User: How can a binder grip a site where exposed loop backbone, needing hydrogen bonds, lies beside a helix bearing both greasy and positively charged side chains? The target is Streptomyces phospholipase A2.

Target: MSSSQRSSTDDHRTRGRFAVKNLYKAIPGAAIAGLMVVTSITPAVADSKVSSEQVSAQVSKSAKLKKMKSITSNSKASTARWFDTYSKKNKPSVKKYKFNWKTDGCSWAPDKIAGGYDFHNPCWRHDFGYRNYKKTVGKTAFRRDHKLRIDKAFLTDMRQVCNWKPWADPYTPAMRKKLKKSCNKTANKYYQAVRSFN

Starting minibinder: MNFFKALPKLIKLNKKDFIKELKKLAKLAGVDEETAKIILEVLKKMPDKMSESAKRTFAKPFLSGFESMAKYLKK

Structure prediction before any mutation:
């Protein structure tokens, strides 16, 4: 059955409400060009209708999976591309993928931990990977082919949070080093928890 | 449990009792033993004398984390 219900309810976003502020420096989207090389298909059909149909027709399952891998991989660059993609979610270049951007944060564990660390953004990108891969390839293929990478990327993201120094940090460098160790131990526990998820 | 209700008491305690109370709150929040040990190491490095304002600023990141963590233990 088609899930056309999605288009009506929701993604007419109040943009600023879901903007996550500044856990990572915004990275200018340097090399986004050229991602859909093989699909330089421009149907020579009517322009006004073509732009809507072309958005639909240009996003094959293969192209969507390639984009998902680019923004859910286990690297700092992939994390940066995820945030850049999110910031453009209402532009045609991203809207065409019909991604689900919903998150409950770390609903199975606390987002905020002692020392001022906040894992909301790592949990958000992790939720994105789970929700969009399950929908695109199904639960079995998700667990077989993608889950491990997405879970490892989650650990990497949390470790980057543990490296972050907030503006209002009341602690000395020596205290911060010890709190970072505590933060990383918590990140390891969160990673082990998601390994048990399906 | 509202861990911030402990703040008025905390800021009036000397260093020894401040650390003891935060350690008690960490246990109530469900902080594991290894993490609590590291937090204790941090707390021992705080100055012996701090203003109430400084104690408040120092305690808030811990209390915020404890509050968040405890919500999931109650479920």
């Amino acid at each position: 059955m088609s899930s056309s219900q999605r288009s009506s309810t929701d993604d007419h976003r109040t943009r600023g409400r879901f903007a996550v502020k500044n856990l990572y420096k915004a990275i200018p989207g340097a090399a986004i060009a050229g991602l859909m090389v093989v699909t330089s298909i421009t149907p020579a059909v009517a322009d006004s209708k073509v732009s809507s149909e072309q958005v639909s027709a240009q996003v094959s399952k293969s192209a969507k999976l390639k984009k998902m891998k680019s923004i859910t991989s286990n690297s700092k660059a992939s994390t940066a591309r995820w945030f850049d993609t999110y910031s453009k979610k209402n532009k045609p270049s991203v809207k065409k993928y019909k991604f689900n951007w919903k998150t409950d944060g770390c609903s199975w564990a606390p987002d905020k931990i002692a020392g001022g660390y906040d894992f909301h953004n790592p949990c958000w990108r992790h939720d994105f990977g789970y929700r969009n891969y399950k929908k695109t390839v199904g639960k079995t293929a998700f667990r077989r082919d993608h889950k491990l990478r997405i879970d490892k990327a989650f650990l990497t993201d949390m470790r980057q949070v543990c490296n972050w120094k907030p503006w209002a940090d009341p602690y000395t460098p020596a205290m911060r080093k010890k709190l970072k160790k505590s933060c990383n131990k918590t990140a390891n526990k969160y990673y082990q928890a998601v390994r048990s998820f399906n | 449990m509202n861990f911030f209700k402990a703040l008025p008491k905390l800021i009036k305690l000397n260093k020894k009792d401040f650390i003891k109370e935060l350690k008690k709150l960490a246990k109530l929040a469900g902080v594991d033993e290894e993490t609590a040990k590291i937090i204790l190491e941090v707390l021992k490095k705080m100055p012996d004398k701090m203003s109430e304002s400084a104690k408040r600023t120092f305690a808030k990141p811990f209390l915020s984390g404890f509050e968040s963590m405890a919500k999931y233990l109650k479920k």

Model: It has to match each surface in shape and chemistry. The structures and binding effects here all come from computation, not measurement. Each mutant is compared with the working design, the best so far.

User: Binder Asp32, in a loop, forms a salt bridge with target Lys189. Does the Asp32→Thr mutant bind more tightly or more loosely?

Model: Far more loosely, by prediction, with no reliable pose. Neutral threonine cannot keep the salt bridge, which may explain the loss.

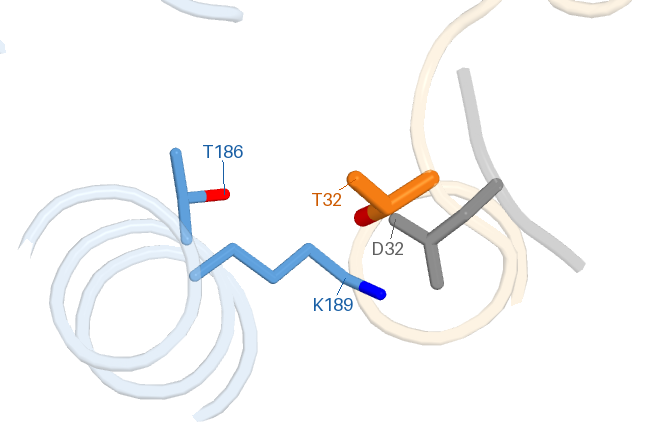
Asp32→Thr overlaid on the earlier pose near target Thr186 and Lys189, with the old side chain gray, the new orange and target residues blue. Throughout, dashed lines are the polar contacts of just the one model drawn; the text counts only contacts that most of the models share.

User: Binder Tyr72, in helix 4, lies against the target loop from Ser107 to Pro110. Does Tyr72→Arg help or harm?

Model: It harms predicted binding, and the binder's placement becomes uncertain. A long, charged side chain may fit this loop poorly.

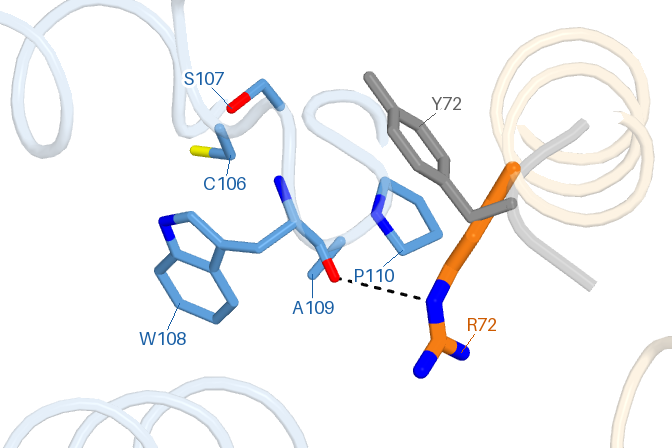
Tyr72→Arg beside target Cys106 through Pro110.

User: Binder Phe66, in helix 4, has no steady target contact. Which way does Phe66→Ile push binding?

Model: Steeply downward in the model, leaving no dependable pose. The contacts don't explain it; perhaps the ring supports the binder's fold.

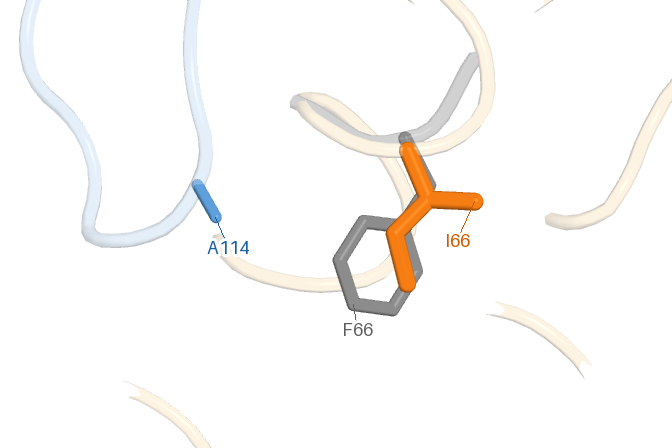
Phe66→Ile overlaid on the earlier pose near target Ala114.

User: In helix 4, binder Phe58 touches target Tyr171 and Met175, its backbone hydrogen-bonding to the former. Binder Pro61 touches target Gly115 and Tyr171, and binder Tyr72 covers the Ser107 loop. Is binding better after Phe58→Tyr, Pro61→Asp and Tyr72→Gln together?

Model: Better, yes, as predicted, and this becomes the working design. Tyr58 hydrogen-bonds to target Pro170's backbone, and Gln72 to that of target Ser107 and Ala109. Asp61 bonds to target Tyr171 and, backbone to backbone, Gly115 and Gly116. The pose shifts, losing binder Asp32's salt bridge. The new hydrogen bonds may compensate, but this mutant alone cannot assign credit.

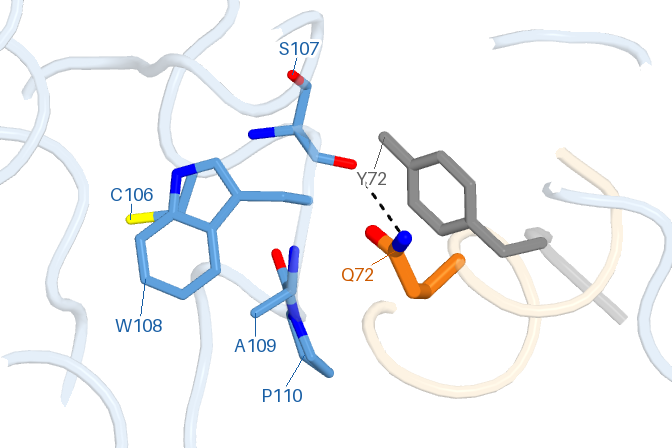
Tyr72→Gln near target Cys106 through Pro110, with the old binder overlaid on the new pose.

User: True or false: Gln72→Tyr, replacing that partner of the target loop's backbone, costs binding.

Model: True, predicted binding is lost. In a shifted pose, tyrosine rests on target Trp108, Ala109 and Pro110 without those hydrogen bonds, suggesting that glutamine contributes through them.

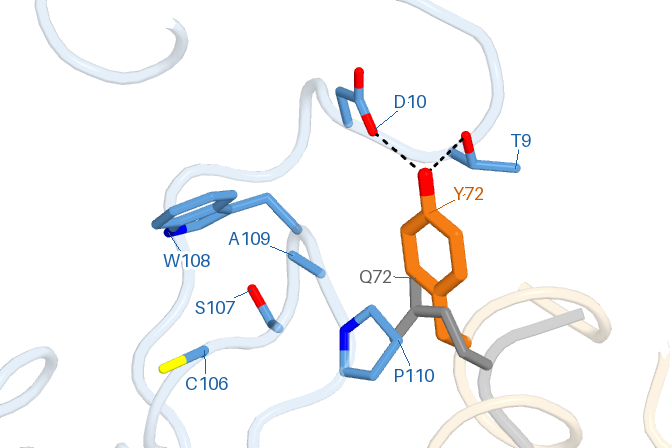
Gln72→Tyr beside target Cys106 through Pro110.

User: In helix 4, binder Ala54 grazes target Pro170, binder Gly65 grazes target Lys112 through Ala114, and binder Ser68 hydrogen-bonds to the backbone of target Asp111 and Lys112. With Ala54→Leu, Gly65→Lys and Ser68→Glu, is the complex more or less stable?

Model: Much less stable, as modelled, with no clear placement. All three residues grow, so crowding is plausible, but none can be singled out.

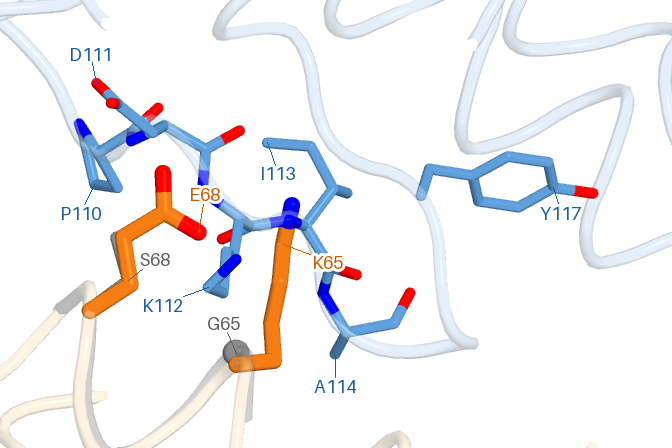
Gly65→Lys and Ser68→Glu overlaid on the earlier pose near target Pro110 through Ala114.

User: Binder Phe62, in helix 4, contacts target Ala114, Gly115 and Leu179. Does Phe62→His tighten or loosen binding?

Model: It loosens predicted binding greatly, and no convincing pose emerges. Smaller, more polar histidine probably suits this nonpolar patch poorly.

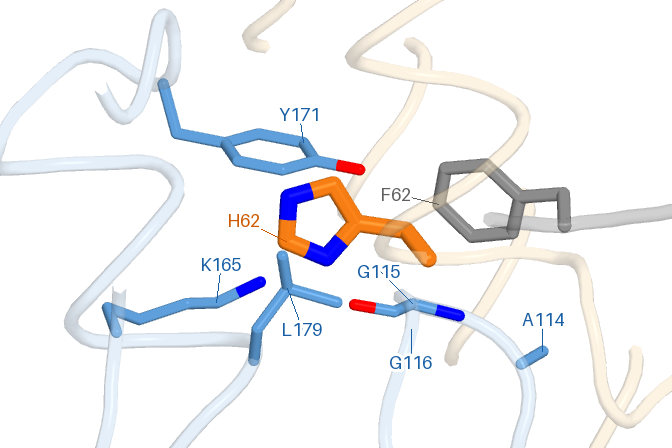
Phe62→His overlaid on the earlier pose near target Ala114, Gly115 and Leu179.

User: Binder Thr57, in helix 4, rests on target Pro170. Tell me plainly whether Thr57→Val helps or harms.

Model: It harms computed binding badly, leaving the pose unresolved. Valine is similar in size, so the hydroxyl may matter, though the contacts don't show why.

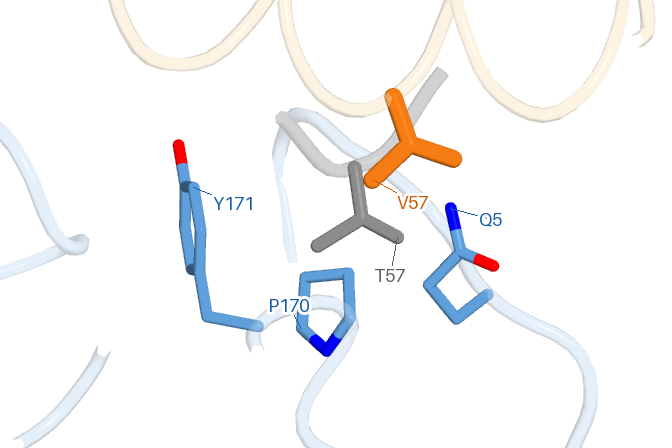
Thr57→Val near target Pro170 and Tyr171.

User: Binder Phe66 now brushes target Ala114. In which direction does Phe66→Tyr push binding?

Model: Far downward, by prediction, with no trustworthy pose. Since isoleucine also fares badly, the binder's own packing may need a ring without a polar group.

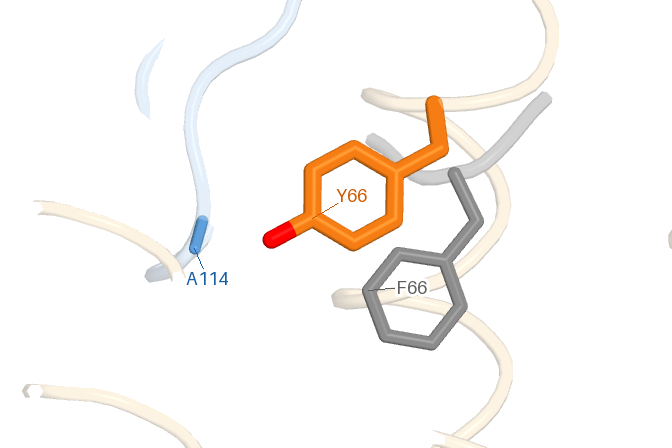
Phe66→Tyr near target Ala114.

User: Binder Met69, in helix 4, lies against target Pro110. Is binding better after Met69→Tyr?

Model: No, it is predicted to be far worse, with placement uncertain. A rigid ring may not fit where flexible methionine does.

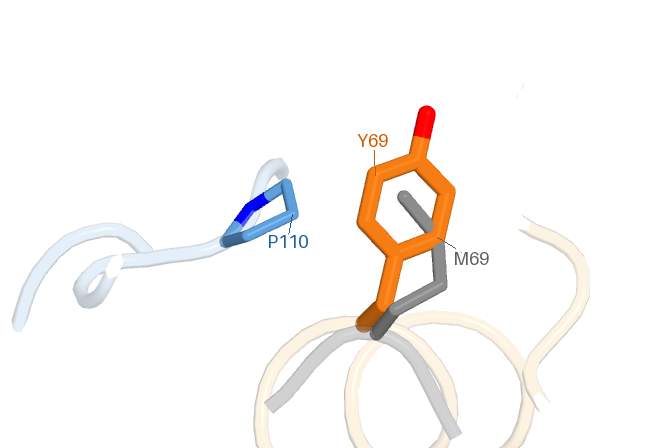
Met69→Tyr near target Pro110.

User: Binder Val42, in helix 3, touches target Met175, Lys178 and Leu179. Binder Asp61 bonds to target Gly115, Gly116 and Tyr171, while binder Lys74, in helix 4, has no steady partner. True or false: Val42→Asp, Asp61→Tyr and Lys74→Thr together cost binding.

Model: True, the expected loss is large, and no reliable pose remains. Burying a charge at 42 or losing aspartate's bonding at 61 could be responsible, but the effects aren't separated.

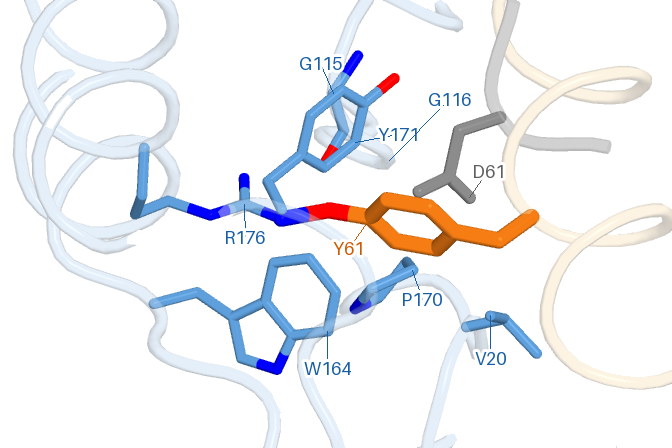
Asp61→Tyr near target Gly115, Gly116 and Tyr171.

User: Binder Tyr58 hydrogen-bonds to target Pro170 and touches Tyr171 and Met175. Would Tyr58→Ile make the complex more or less stable?

Model: More stable, as modelled, so it joins the working design. Isoleucine keeps contact with target Pro170 and Tyr171 without the hydrogen bond. The pose shifts, and binder Phe62 leaves target Leu179. Lost contacts don't explain a gain; perhaps the compact side chain seats better.

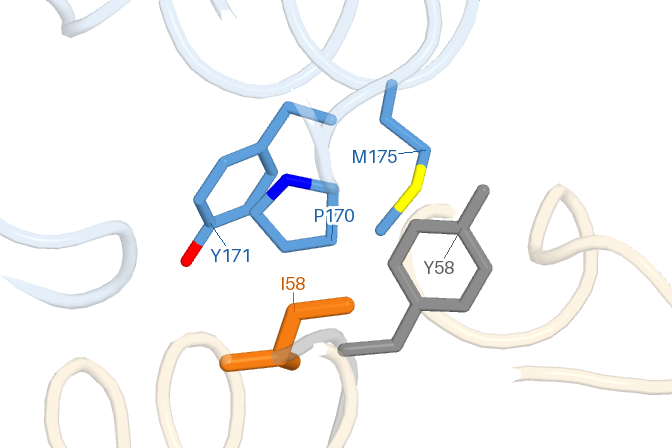
Tyr58→Ile near target Pro170, Tyr171 and Met175.

User: Binder Val42 still meets the target helix, Gly65 skims target Lys112, and Ser68 bonds to the target backbone there. Do Val42→Ala, Gly65→Tyr and Ser68→Phe give tighter or looser binding?

Model: Much looser, by prediction. Ala42 lacks the contact with target Met175, Tyr65 meets target Ile113 and Ala114, and Phe68 meets target Pro110 and Lys112 without serine's hydrogen bonds. The binder shifts, its Met69 leaving target Pro110 and its Gln72 losing the bond to target Ser107. The rings may displace helix 4, though no mutation is isolated.

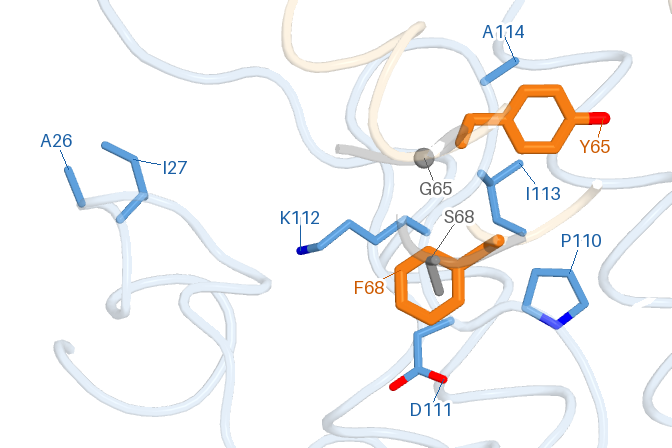
Ser68→Phe and Gly65→Tyr beside target Pro110 through Ala114.

User: Binder Asp61 now has a salt bridge to target Lys165, alongside its Tyr171 hydrogen bond and glycine contacts. Does Asp61→His help or harm?

Model: It harms modelled binding. In a shifted pose, histidine keeps the hydrogen bond and glycine contacts and reaches target Trp167, but lacks the salt bridge. Negative charge may be worth more here than extra packing.

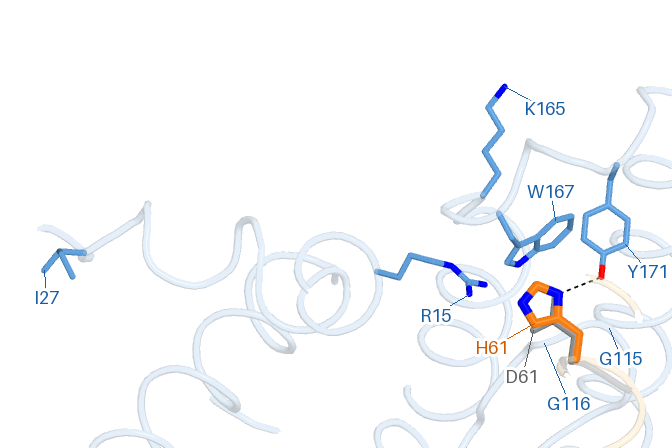
Asp61→His near target Gly115, Gly116, Lys165, Trp167 and Tyr171.

User: Binder Lys45, in helix 3, touches target Ala174 and Lys178. Which way does Lys45→Glu push binding?

Model: Upward, in the prediction, and it is carried forward. Glutamate keeps those contacts, adds target Met175 and forms a salt bridge with Lys178, which binder Glu41 gives up. Replacing repulsion with attraction probably explains the gain.

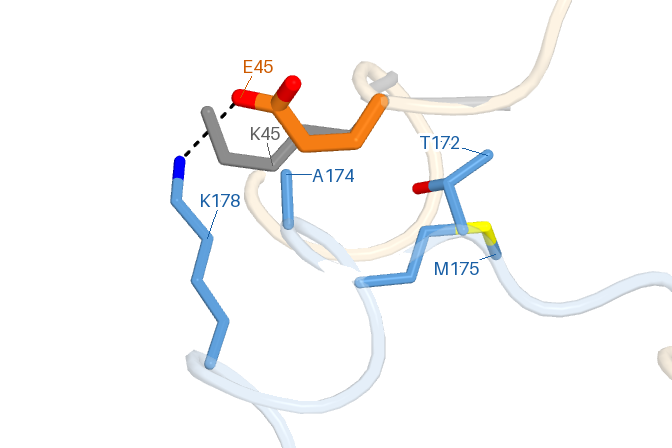
Lys45→Glu near target Ala174, Met175 and Lys178.

User: Binder Val42 touches target Met175, Lys178 and Leu179, binder Phe62 touches target Ala114 and Gly115, and binder Gln72 bonds to target Ser107 and Ala109. Is binding better after Val42→Gly, Phe62→Tyr and Gln72→Lys?

Model: No, predicted binding is worse. Gly42 only grazes target Ser182, Tyr62 meets target Ile113 and Ala114, and Lys72 touches target Ser107 without hydrogen bonding. The pose shifts, bringing binder Val31 and Ile39 onto target Pro110. Lost anchors may let the binder slide, but the blame cannot be divided.

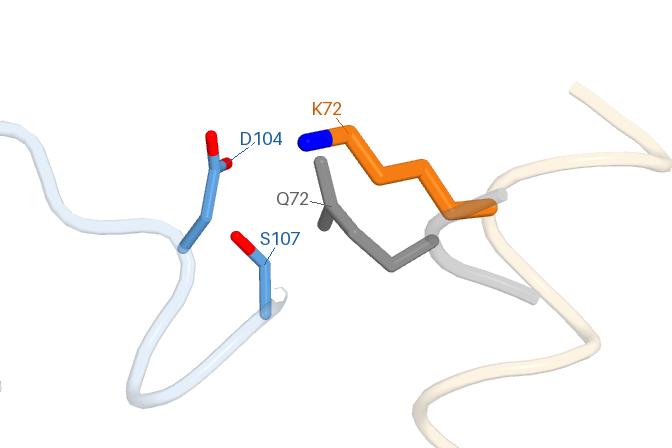
Gln72→Lys near target Asp104 and Ser107, with the old binder overlaid on the new pose.

User: Which design comes out best overall?

Model: The one carrying Lys45→Glu, Phe58→Ile, Pro61→Asp and Tyr72→Gln relative to the start. It is predicted to bind far better, with a confidently modelled interface.

Its sequence: MNFFKALPKLIKLNKKDFIKELKKLAKLAGVDEETAKIILEVLKEMPDKMSESAKRTIAKDFLSGFESMAKQLKK

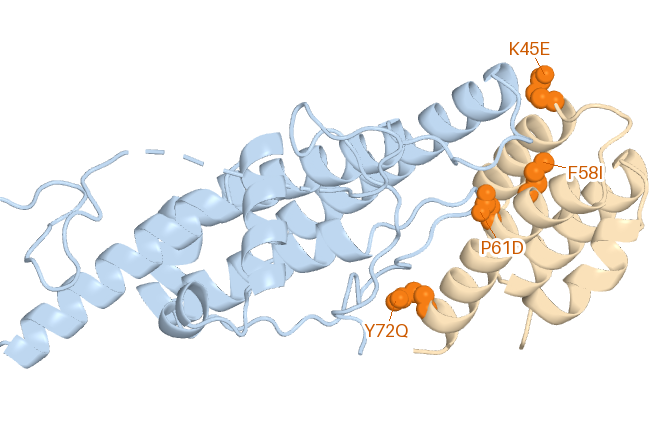
The final complex, with the target pale blue, the binder pale orange and side chains that differ from the start as orange spheres.

User: What does this target want from a binder?

Model: Along the target loops, the predictions favor hydrogen-bonding side chains: binder Gln72 and Ser68 for exposed backbone, and Asp61 for target Tyr171. They favor nonpolar packing from binder Ile58 on target Pro170 and Tyr171, Phe62 on target Ala114 and Gly115, and Met69 on target Pro110. Against the target helix, they favor binder Val42 for packing and acidic Glu45 opposite target Lys178, while binder Glu34 pairs with target Lys185. The case for Val42 and Ser68 is less certain, since they change only in combinations.

In the binder, the predictions argue against positive charge at 45 or 72, histidine at 61 or 62, tyrosine at 69 and, tentatively, bulk at 65 and 68. They also favor keeping Thr57 and Phe66, which appear to matter more than their modest contacts suggest.